The target is a putative endonuclease from bacteria, and the sequence used here may be just one domain of it. The site combines a stretch of beta sheet, one face of a helix and nearby loops.

Target sequence: MNATFYILYSNDADKYYIGHTTEPIKERLRKHLSNHDGFTAKYKDWTIIYTEEYATKELAYQRERQVKAWKSRKKIARFFFYF

The binder is a nanobody, which starts as: QVQLVESGGGLVQAGGSLRLSCAASGITFSPLFLAWYRQDPGKQRALVARIFTNGTTRYDDSVKGRFTISRDNAKNTVHLQMNSLKPEDTAVYYCNALSLPLGGEYWGQGTQVTVSS

Here is the predicted structure of the unmutated complex.
Amino acid sequence: MNATFYILYSNDADKYYIGHTTEPIKERLRKHLSNHDGFTAKYKDWTIIYTEEYATKELAYQRERQVKAWKSRKKIARFFFYF
Amino acid sequence: QVQLVESGGGLVQAGGSLRLSCAASGITFSPLFLAWYRQDPGKQRALVARIFTNGTTRYDDSVKGRFTISRDNAKNTVHLQMNSLKPEDTAVYYCNALSLPLGGEYWGQGTQVTVSS
């Protein structure tokens, strides 16, 4: 089972979304854009700016947690993480 | 080791143009997030422009319409075209690169831009 770690960016929001999925990434993006009540629902200009492929969902989720921890410690924060 | 080298700074009259370049050695730019920052005396570095691997760009409001960031992955370079320069654009400009695979952030040594009236 393959999984994708991904980052979305909205220029209108100047914000990033960090996640993982076992779905094809284009379908996951379509779901983000199509009318969810989540973090991404307010803006419609989300694009995929980065992906990494993993053999399992668990590995992709570990990567998501790692990158989110960079935000929590403000490591490289001025570049990525003014969410 | 990774090295970023800026060039293209200098002294220019207000209303003029400069093109900054940043070349990398020891790392390939294509998977990296790239940016230009500026630093005024006594202040922290501030974002001027950012470009992602997919070509999406972001600009500080003060430079929108005047500055353009671009990347040339084949030449391993990033550029900042600075048009309609104003005295308030005077600063040291830094190239910045972020590697998500490696978790590293890299900076050049900076290039001075001075805009005279």
């Amino acid at each position: 089972m393959n999984a994708t770690f991904y980052i979305l960016y909205s220029n209108d929001a100047d914000k990033y979304y960090i996640g993982h999925t076992t779905e094809p990434i284009k379908e996951r993006l379509r779901k983000h854009l199509s009318n969810h009540d989540g973090f991404t629902a307010k803006y419609k200009d989300w694009t995929i700016i980065y992906t990494e492929e993993y053999a399992t969902k668990e590995l992709a989720y570990q990567r998501e947690r790692q990158v989110k921890a960079w935000k929590s410690r403000k490591k490289i924060a001025r570049f990525f993480f003014y969410f | 080791q990774v090295q970023l080298v800026e060039s293209g700074g200098g002294l220019v009259q207000a209303g003029g143009s400069l093109r900054l370049s940043c070349a990398a050695s020891g790392i390939t730019f294509s998977p990296l997030f790239l940016a230009w920052y500026r630093q005024d005396p006594g202040k922290q570095r501030a974002l001027v422009a950012r470009i992602f691997t997919n070509g999406t760009t972001r600009y500080d409001d003060s430079v929108k319409g005047r500055f353009t960031i671009s990347r040339d992955n084949a030449k391993n370079t990033v550029h900042l075209q600075m048009n309609s320069l104003k005295p308030e654009d005077t600063a040291v400009y830094y190239c910045n690169a972020l590697s998500l695979p490696l978790g590293g952030e890299y900076w050049g040594q900076g290039t001075q831009v001075t805009v005279s009236s």

All structures and binding effects described here are computed predictions, not measurements. Residues are numbered sequentially along each chain, not by an antibody scheme.

Of the binder's three recognition loops, CDR2 initially lies along target Tyr9, Asn11, Asp14 and Ile49, CDR1 rests against target Ile49 and Tyr50, and CDR3 reaches target Arg63 and Trp70 on the helix. Each step edits the running best binder.

Step 1 makes Leu98→Val and Leu100→Trp in CDR3. Leu98 rests on target Phe79 and Phe80, while Leu100 contacts target Tyr50, Val67, Trp70 and Phe80 and hydrogen-bonds through its backbone to Arg63. The pair is predicted to be harmful and is dropped. No reliable binding arrangement emerges; tryptophan may be too bulky for the leucine's space.

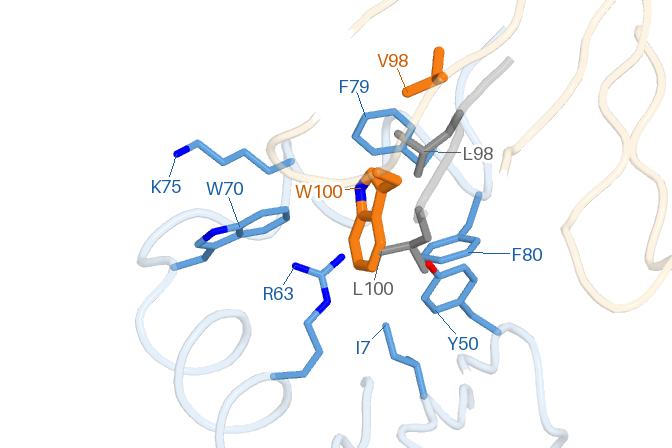
Leu98→Val and Leu100→Trp near target Tyr50, Trp70 and Phe80, with old side chains gray, new ones orange and target residues blue. Each close-up shows one of several predicted models, with close polar atoms joined by dashes; the text counts only contacts that most of the models share.

Step 2 combines Leu34→Ile in CDR1 with Gly103→Leu in CDR3. The old residues only graze target Phe79 and Trp70, respectively. The variant is superior by the score and becomes the running best. Leu103 lies against target Gln66 and Trp70, with a backbone hydrogen bond to the latter. The binder shifts, bringing its Leu98 onto Trp70 and costing its Asn54 a hydrogen bond to target Thr47. Since Ile34 makes no lasting contact, covering the tryptophan's broad ring is the likelier source of the gain.

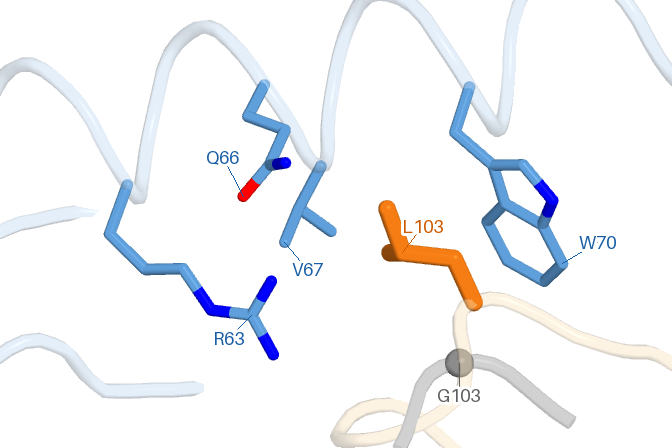
Gly103→Leu beside target Gln66, Val67 and Trp70.

Step 3 tries Leu100→Gln and Leu103→Val, replacing the leucines on target Tyr50 and on Gln66 and Trp70. This is expected to reduce affinity sharply, and the binder cannot be placed with confidence. Plausibly, a polar amide suits this nonpolar surface poorly and valine lacks reach.

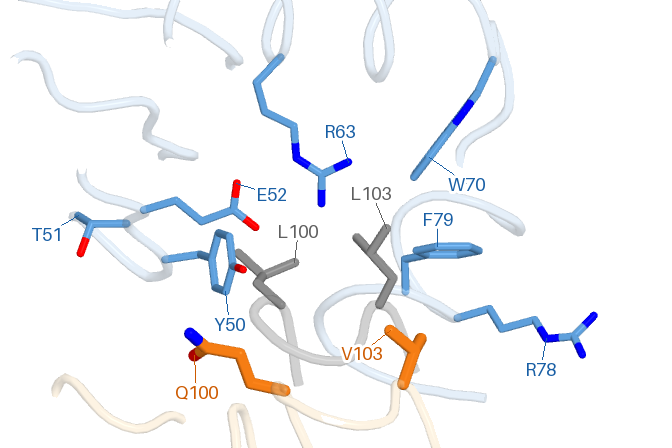
Leu100→Gln and Leu103→Val with target Tyr50, Arg63 and Trp70.

Step 4 pairs Thr56→Asn in CDR2 with Leu103→Gly. Thr56 skims target Tyr9, Asn11 and Thr47, and Leu103 covers target Gln66 and Trp70. The result is inferior by the score. Asn56 hydrogen-bonds to target Thr47, but binder Thr57 loses its bond to target Asn11, and Gly103 hardly reaches Trp70. The new bond apparently cannot repay those losses.

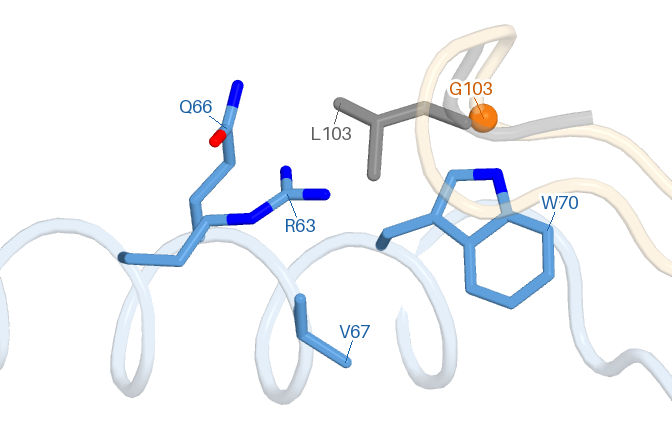
Leu103→Gly next to target Gln66 and Trp70.

Step 5 introduces rings, Leu100→His and Leu103→Phe, where the leucines meet target Tyr50, Gln66 and Trp70. It is predicted to be very harmful. There is no dependable pose to inspect, though rigid rings may fit here less readily than aliphatic chains.

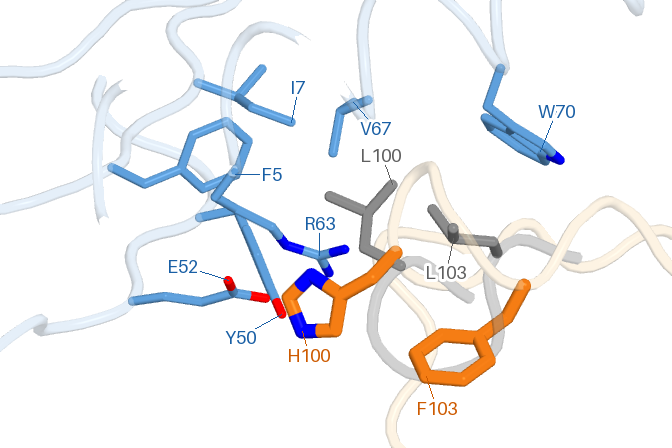
Leu100→His and Leu103→Phe, laid onto the earlier pose, near target Tyr50, Arg63 and Trp70.

Step 6 makes Arg58→Lys in CDR2 and Leu100→Ile. Arg58 hydrogen-bonds to target Asn11 and forms a salt bridge with Asp14, while Leu100 leans on target Tyr50. These edits are expected to enhance affinity, and both are carried forward. Ile100 contacts target Ile7, Tyr50 and Trp70, keeping the backbone bond to Arg63. Binder Phe33 takes over from its neighbor Leu32 on target Ile49 and Tyr50. Lys58 gives up the salt bridge, so the gain probably reflects a better fit of isoleucine's branched shape.

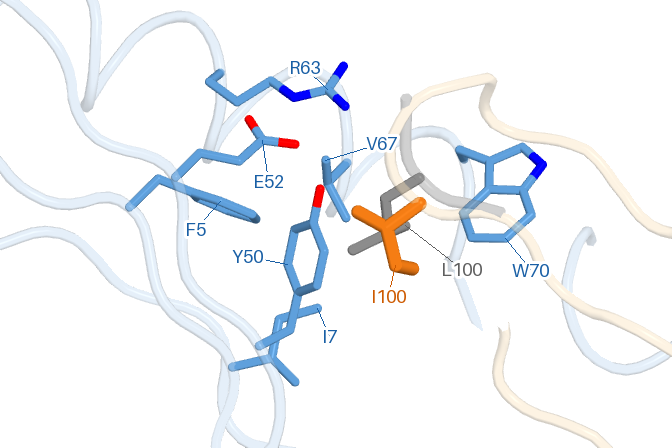
Leu100→Ile among target Ile7, Tyr50, Arg63 and Trp70.

Step 7 brings Thr57→Ile in CDR2 and Ser99→Gly in CDR3. The Thr57 backbone bonds to target Asn11, and Ser99 brushes target Trp70. By the score the variant is far inferior, and its placement is uncertain. The old contacts do not explain so large a loss, although glycine might loosen CDR3.

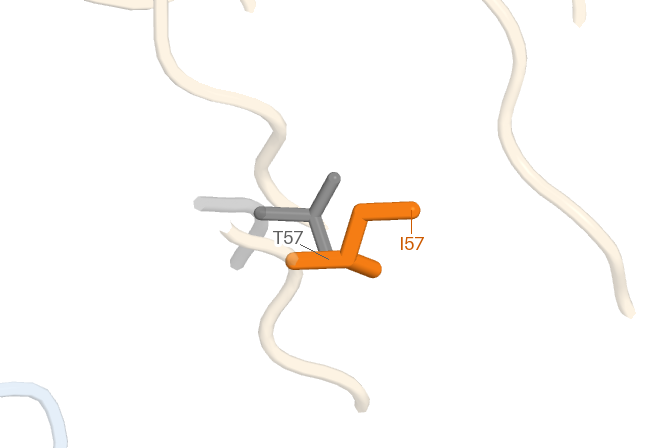
Thr57→Ile, with no target residue close enough to draw.

Step 8 tests Ile100→Leu and Pro101→Glu. Both old residues touch target Tyr50, and the isoleucine also meets Ile7 and Trp70. The change is predicted to be harmful. Leu100 trades target Ile7 for Val67, Glu101 only grazes target Arg63, and binder Leu98 leaves Trp70. Packing seems to be lost without a salt bridge in return.

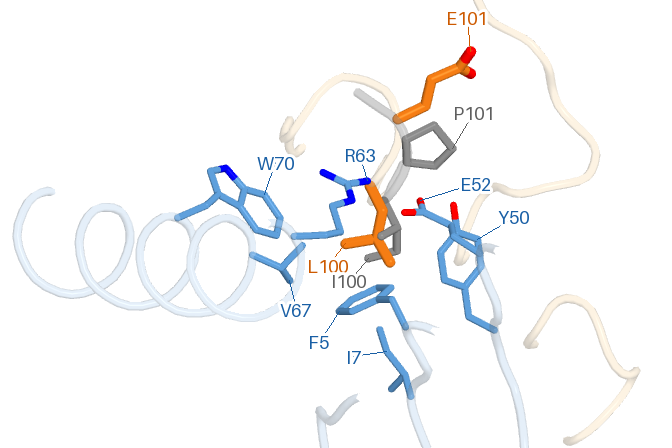
Ile100→Leu and Pro101→Glu near target Ile7, Tyr50 and Arg63.

Step 9 makes Pro101→Lys and Gly104→Val in CDR3, where the proline sits on target Tyr50 and the glycine scarcely meets Trp70. The pair is predicted to be helpful and joins the running best. Lys101 hydrogen-bonds through its backbone to target Tyr50 and Arg63, while Val104 finds no steady partner. Binder Phe33, Leu98 and Ile100 all gain contact with target Phe83, although binder Arg50 loses its salt bridge to target Asp14 and Lys58 its bond to target Asn11. Removing proline frees a backbone NH and may let the loop settle more snugly.

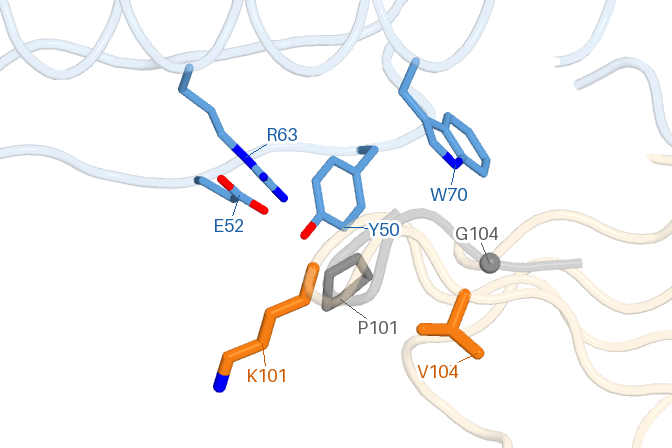
Pro101→Lys and Gly104→Val with target Tyr50, Glu52, Arg63 and Trp70.

Step 10 combines Phe52→Tyr in CDR2 with Val104→Leu. Phe52 nestles among target Tyr9, Tyr16 and Ile49, whereas Val104 has no regular contact. A large reduction in affinity is expected, and no trustworthy pose is found. The cluster may have no room for a hydroxyl, though the other edit could contribute.

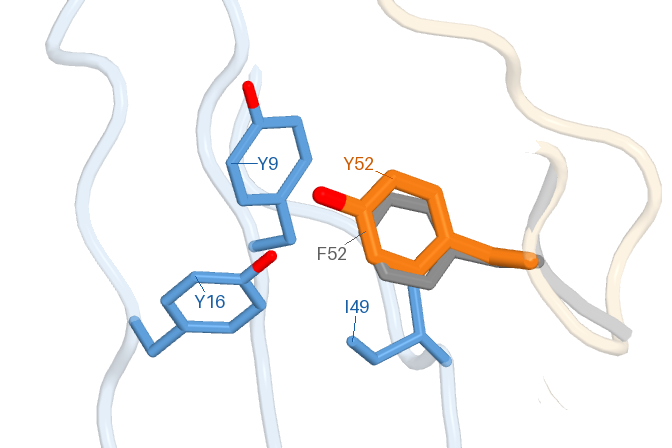
Phe52→Tyr, laid onto the earlier pose, among target Tyr9, Tyr16 and Ile49.

Step 11 applies Phe52→Val and Asn54→Phe. Phe52 occupies that same cluster, and Asn54 hydrogen-bonds to target Thr47 and the Ile48 backbone. This variant is far inferior by the score, with no clear docking position. Valine probably underfills the cluster, and a phenyl ring cannot supply the amide's hydrogen bonds.

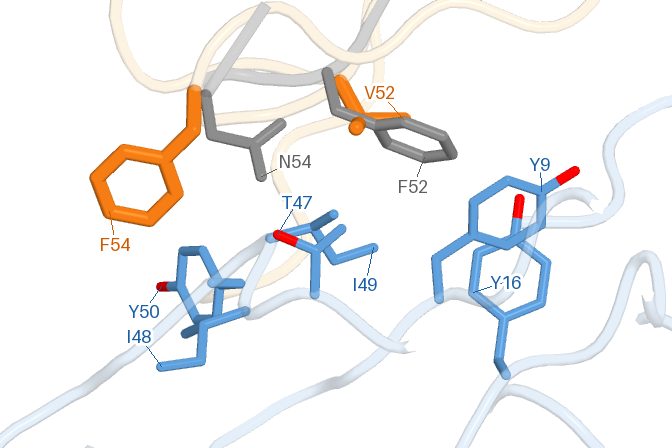
Phe52→Val and Asn54→Phe, laid onto the earlier pose, by target Tyr9, Thr47, Ile48 and Ile49.

Step 12 makes Ile100→Leu and Leu103→Gly. Ile100 now touches target Ile7, Tyr50 and Phe83, and Leu103 still covers target Gln66 and Trp70. Together the edits are predicted to be very harmful. Leu100 retains target Ile7 and Tyr50, but Gly103 makes only glancing contacts, and the binder shifts, taking its Leu98 off target Trp70 and Phe83. Leu103 may therefore help brace the whole loop.

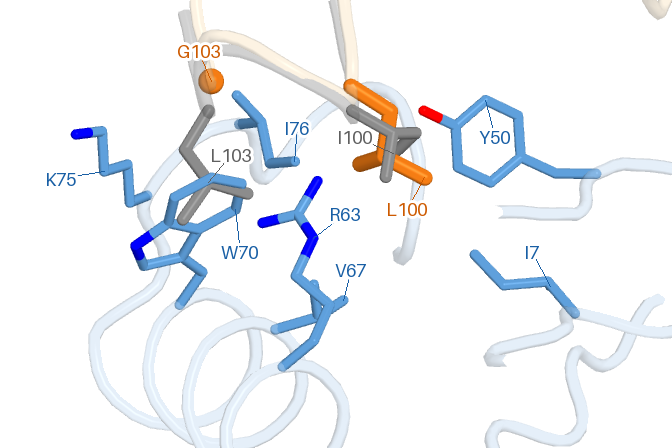
Ile100→Leu and Leu103→Gly near target Ile7, Tyr50 and Trp70.

Step 13 tries Leu98→Phe and Ile100→Glu. Leu98 lies between target Trp70 and Phe83, and Ile100 against target Ile7, Tyr50 and Phe83. Expected affinity is greatly reduced. The binder docks differently, with Phe98 on target Trp70, Lys75 and Phe79 and Glu100 in a salt bridge with target Arg63. That charge pair seems a poor substitute for the nonpolar fit.

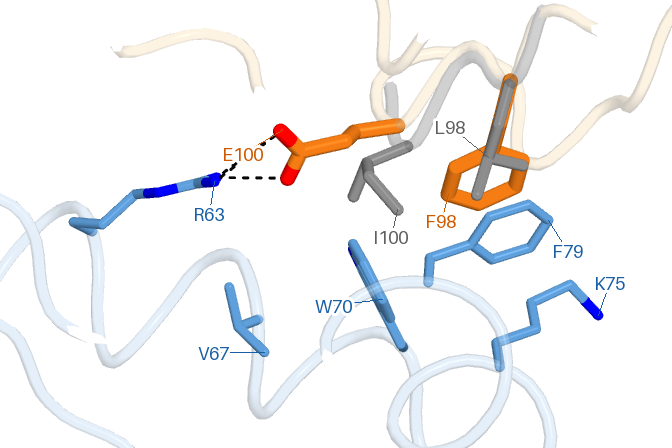
Leu98→Phe and Ile100→Glu, with the old binder laid onto the new pose, near target Arg63, Trp70 and Phe79.

Step 14 pairs Arg50→Gln in CDR2 with Leu103→Tyr. Arg50 lightly touches target Tyr16 and Tyr82, while Leu103 rests on target Gln66 and Trp70. The design is inferior by the score. Gln50 stays marginal, and Tyr103 meets target Trp70, Arg73 and Ile76 without the backbone bond. Binder Phe33 and Leu98 slip off target Phe83, perhaps because the larger ring displaces the binder.

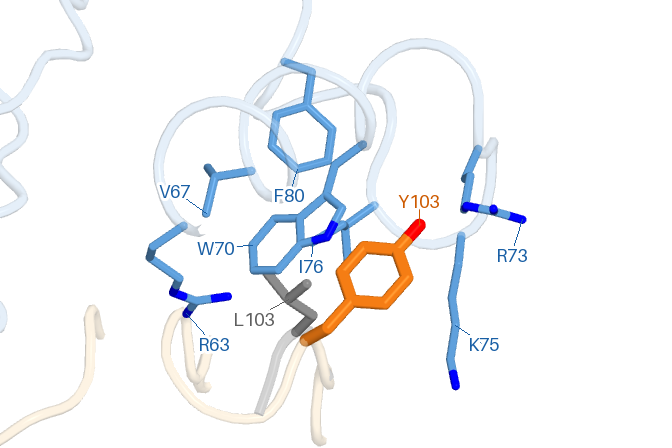
Leu103→Tyr beside target Trp70, Arg73 and Ile76.

Step 15 makes Ile100→Val, at the contact with target Ile7, Tyr50 and Phe83, and Leu103→Glu, at target Gln66 and Trp70. This is expected to reduce affinity. Glu103 gains a salt bridge to target Arg63 and a hydrogen bond to Gln66, but loses the backbone bond to Trp70. Binder Lys101 releases Arg63, and Val100 swaps target Phe83 for Trp70. The new polar contacts may not cover those losses and the cost of stripping water from a carboxylate.

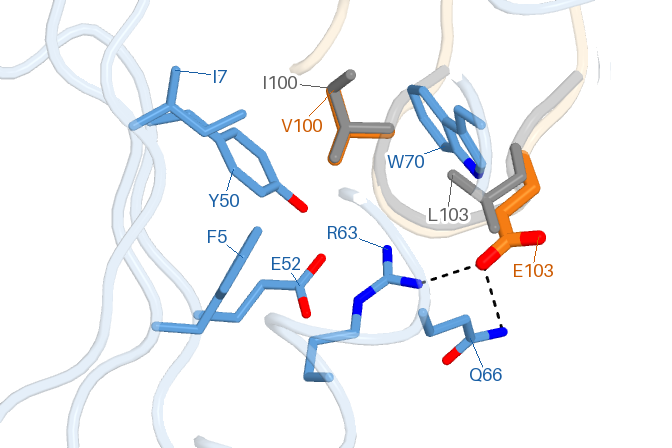
Ile100→Val and Leu103→Glu with target Tyr50, Arg63, Gln66 and Trp70.

Step 16 introduces Thr56→Arg and Leu98→Phe. Thr56 sits on target Tyr9, and Leu98 on target Trp70 and Phe83. The pair is predicted to be strongly harmful. Arg56 moves to target Thr47, while Phe98 keeps the leucine's partners and adds target Phe81. These contacts leave the size of the drop unexplained.

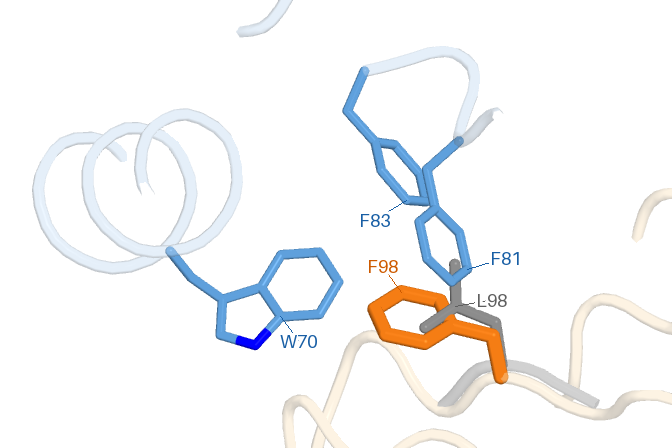
Leu98→Phe among target Trp70, Phe81 and Phe83.

Step 17 tests Lys58→Arg and Leu98→Ile. In the running best, Lys58 touches target Tyr9 and forms a salt bridge with Asp14, and Leu98 spans target Trp70 and Phe83. The edits are predicted to be harmless but no real help, so they are not kept. Arg58 adds hydrogen bonds to target Asn11 and binder Arg50 regains its bridge to Asp14, while Ile98 loses target Phe83. The gains and the loss may cancel.

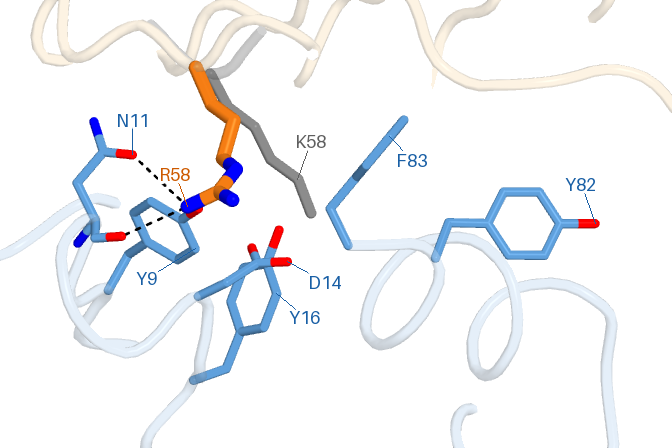
Lys58→Arg near target Tyr9, Asn11 and Asp14.

The overall best is the design from step 9, carrying Leu34→Ile, Arg58→Lys, Leu100→Ile, Pro101→Lys, Gly103→Leu and Gly104→Val. It is far superior to the start by the score, and its interface is predicted with confidence.

Final sequence: QVQLVESGGGLVQAGGSLRLSCAASGITFSPLFIAWYRQDPGKQRALVARIFTNGTTKYDDSVKGRFTISRDNAKNTVHLQMNSLKPEDTAVYYCNALSIKLLVEYWGQGTQVTVSS

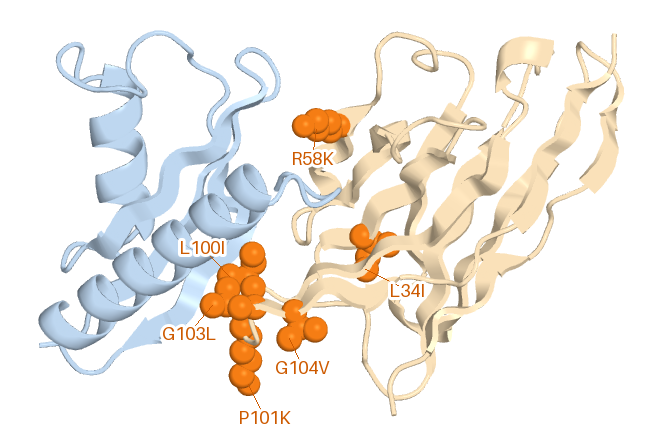
The whole final complex, with the target pale blue, the binder pale orange and side chains that differ from the start as orange spheres.

Against this target, the predictions favor medium-sized aliphatic side chains in CDR3: Leu98 on target Trp70 and Phe83, Ile100 on target Ile7, Tyr50 and Phe83, and Leu103 on target Gln66 and Trp70. Backbone hydrogen bonds from binder positions 100, 101 and 103 secure the loop, with lysine apparently suiting 101. On the sheet, they favor keeping binder Phe33 and Phe52 as rings around target Ile49, Asn54 as a small hydrogen-bonding partner for target Thr47 and Ile48, and lysine or arginine at 58 facing target Asp14.

Because the edits come in pairs, blame for any one is an inference. Still, the predictions argue against aromatic or polar side chains at binder positions 100 and 103, phenylalanine at 98, shrinking Leu103, and replacing Phe52, Asn54, Thr56 or Thr57. They also disfavor giving up nonpolar packing to gain a salt bridge with target Arg63.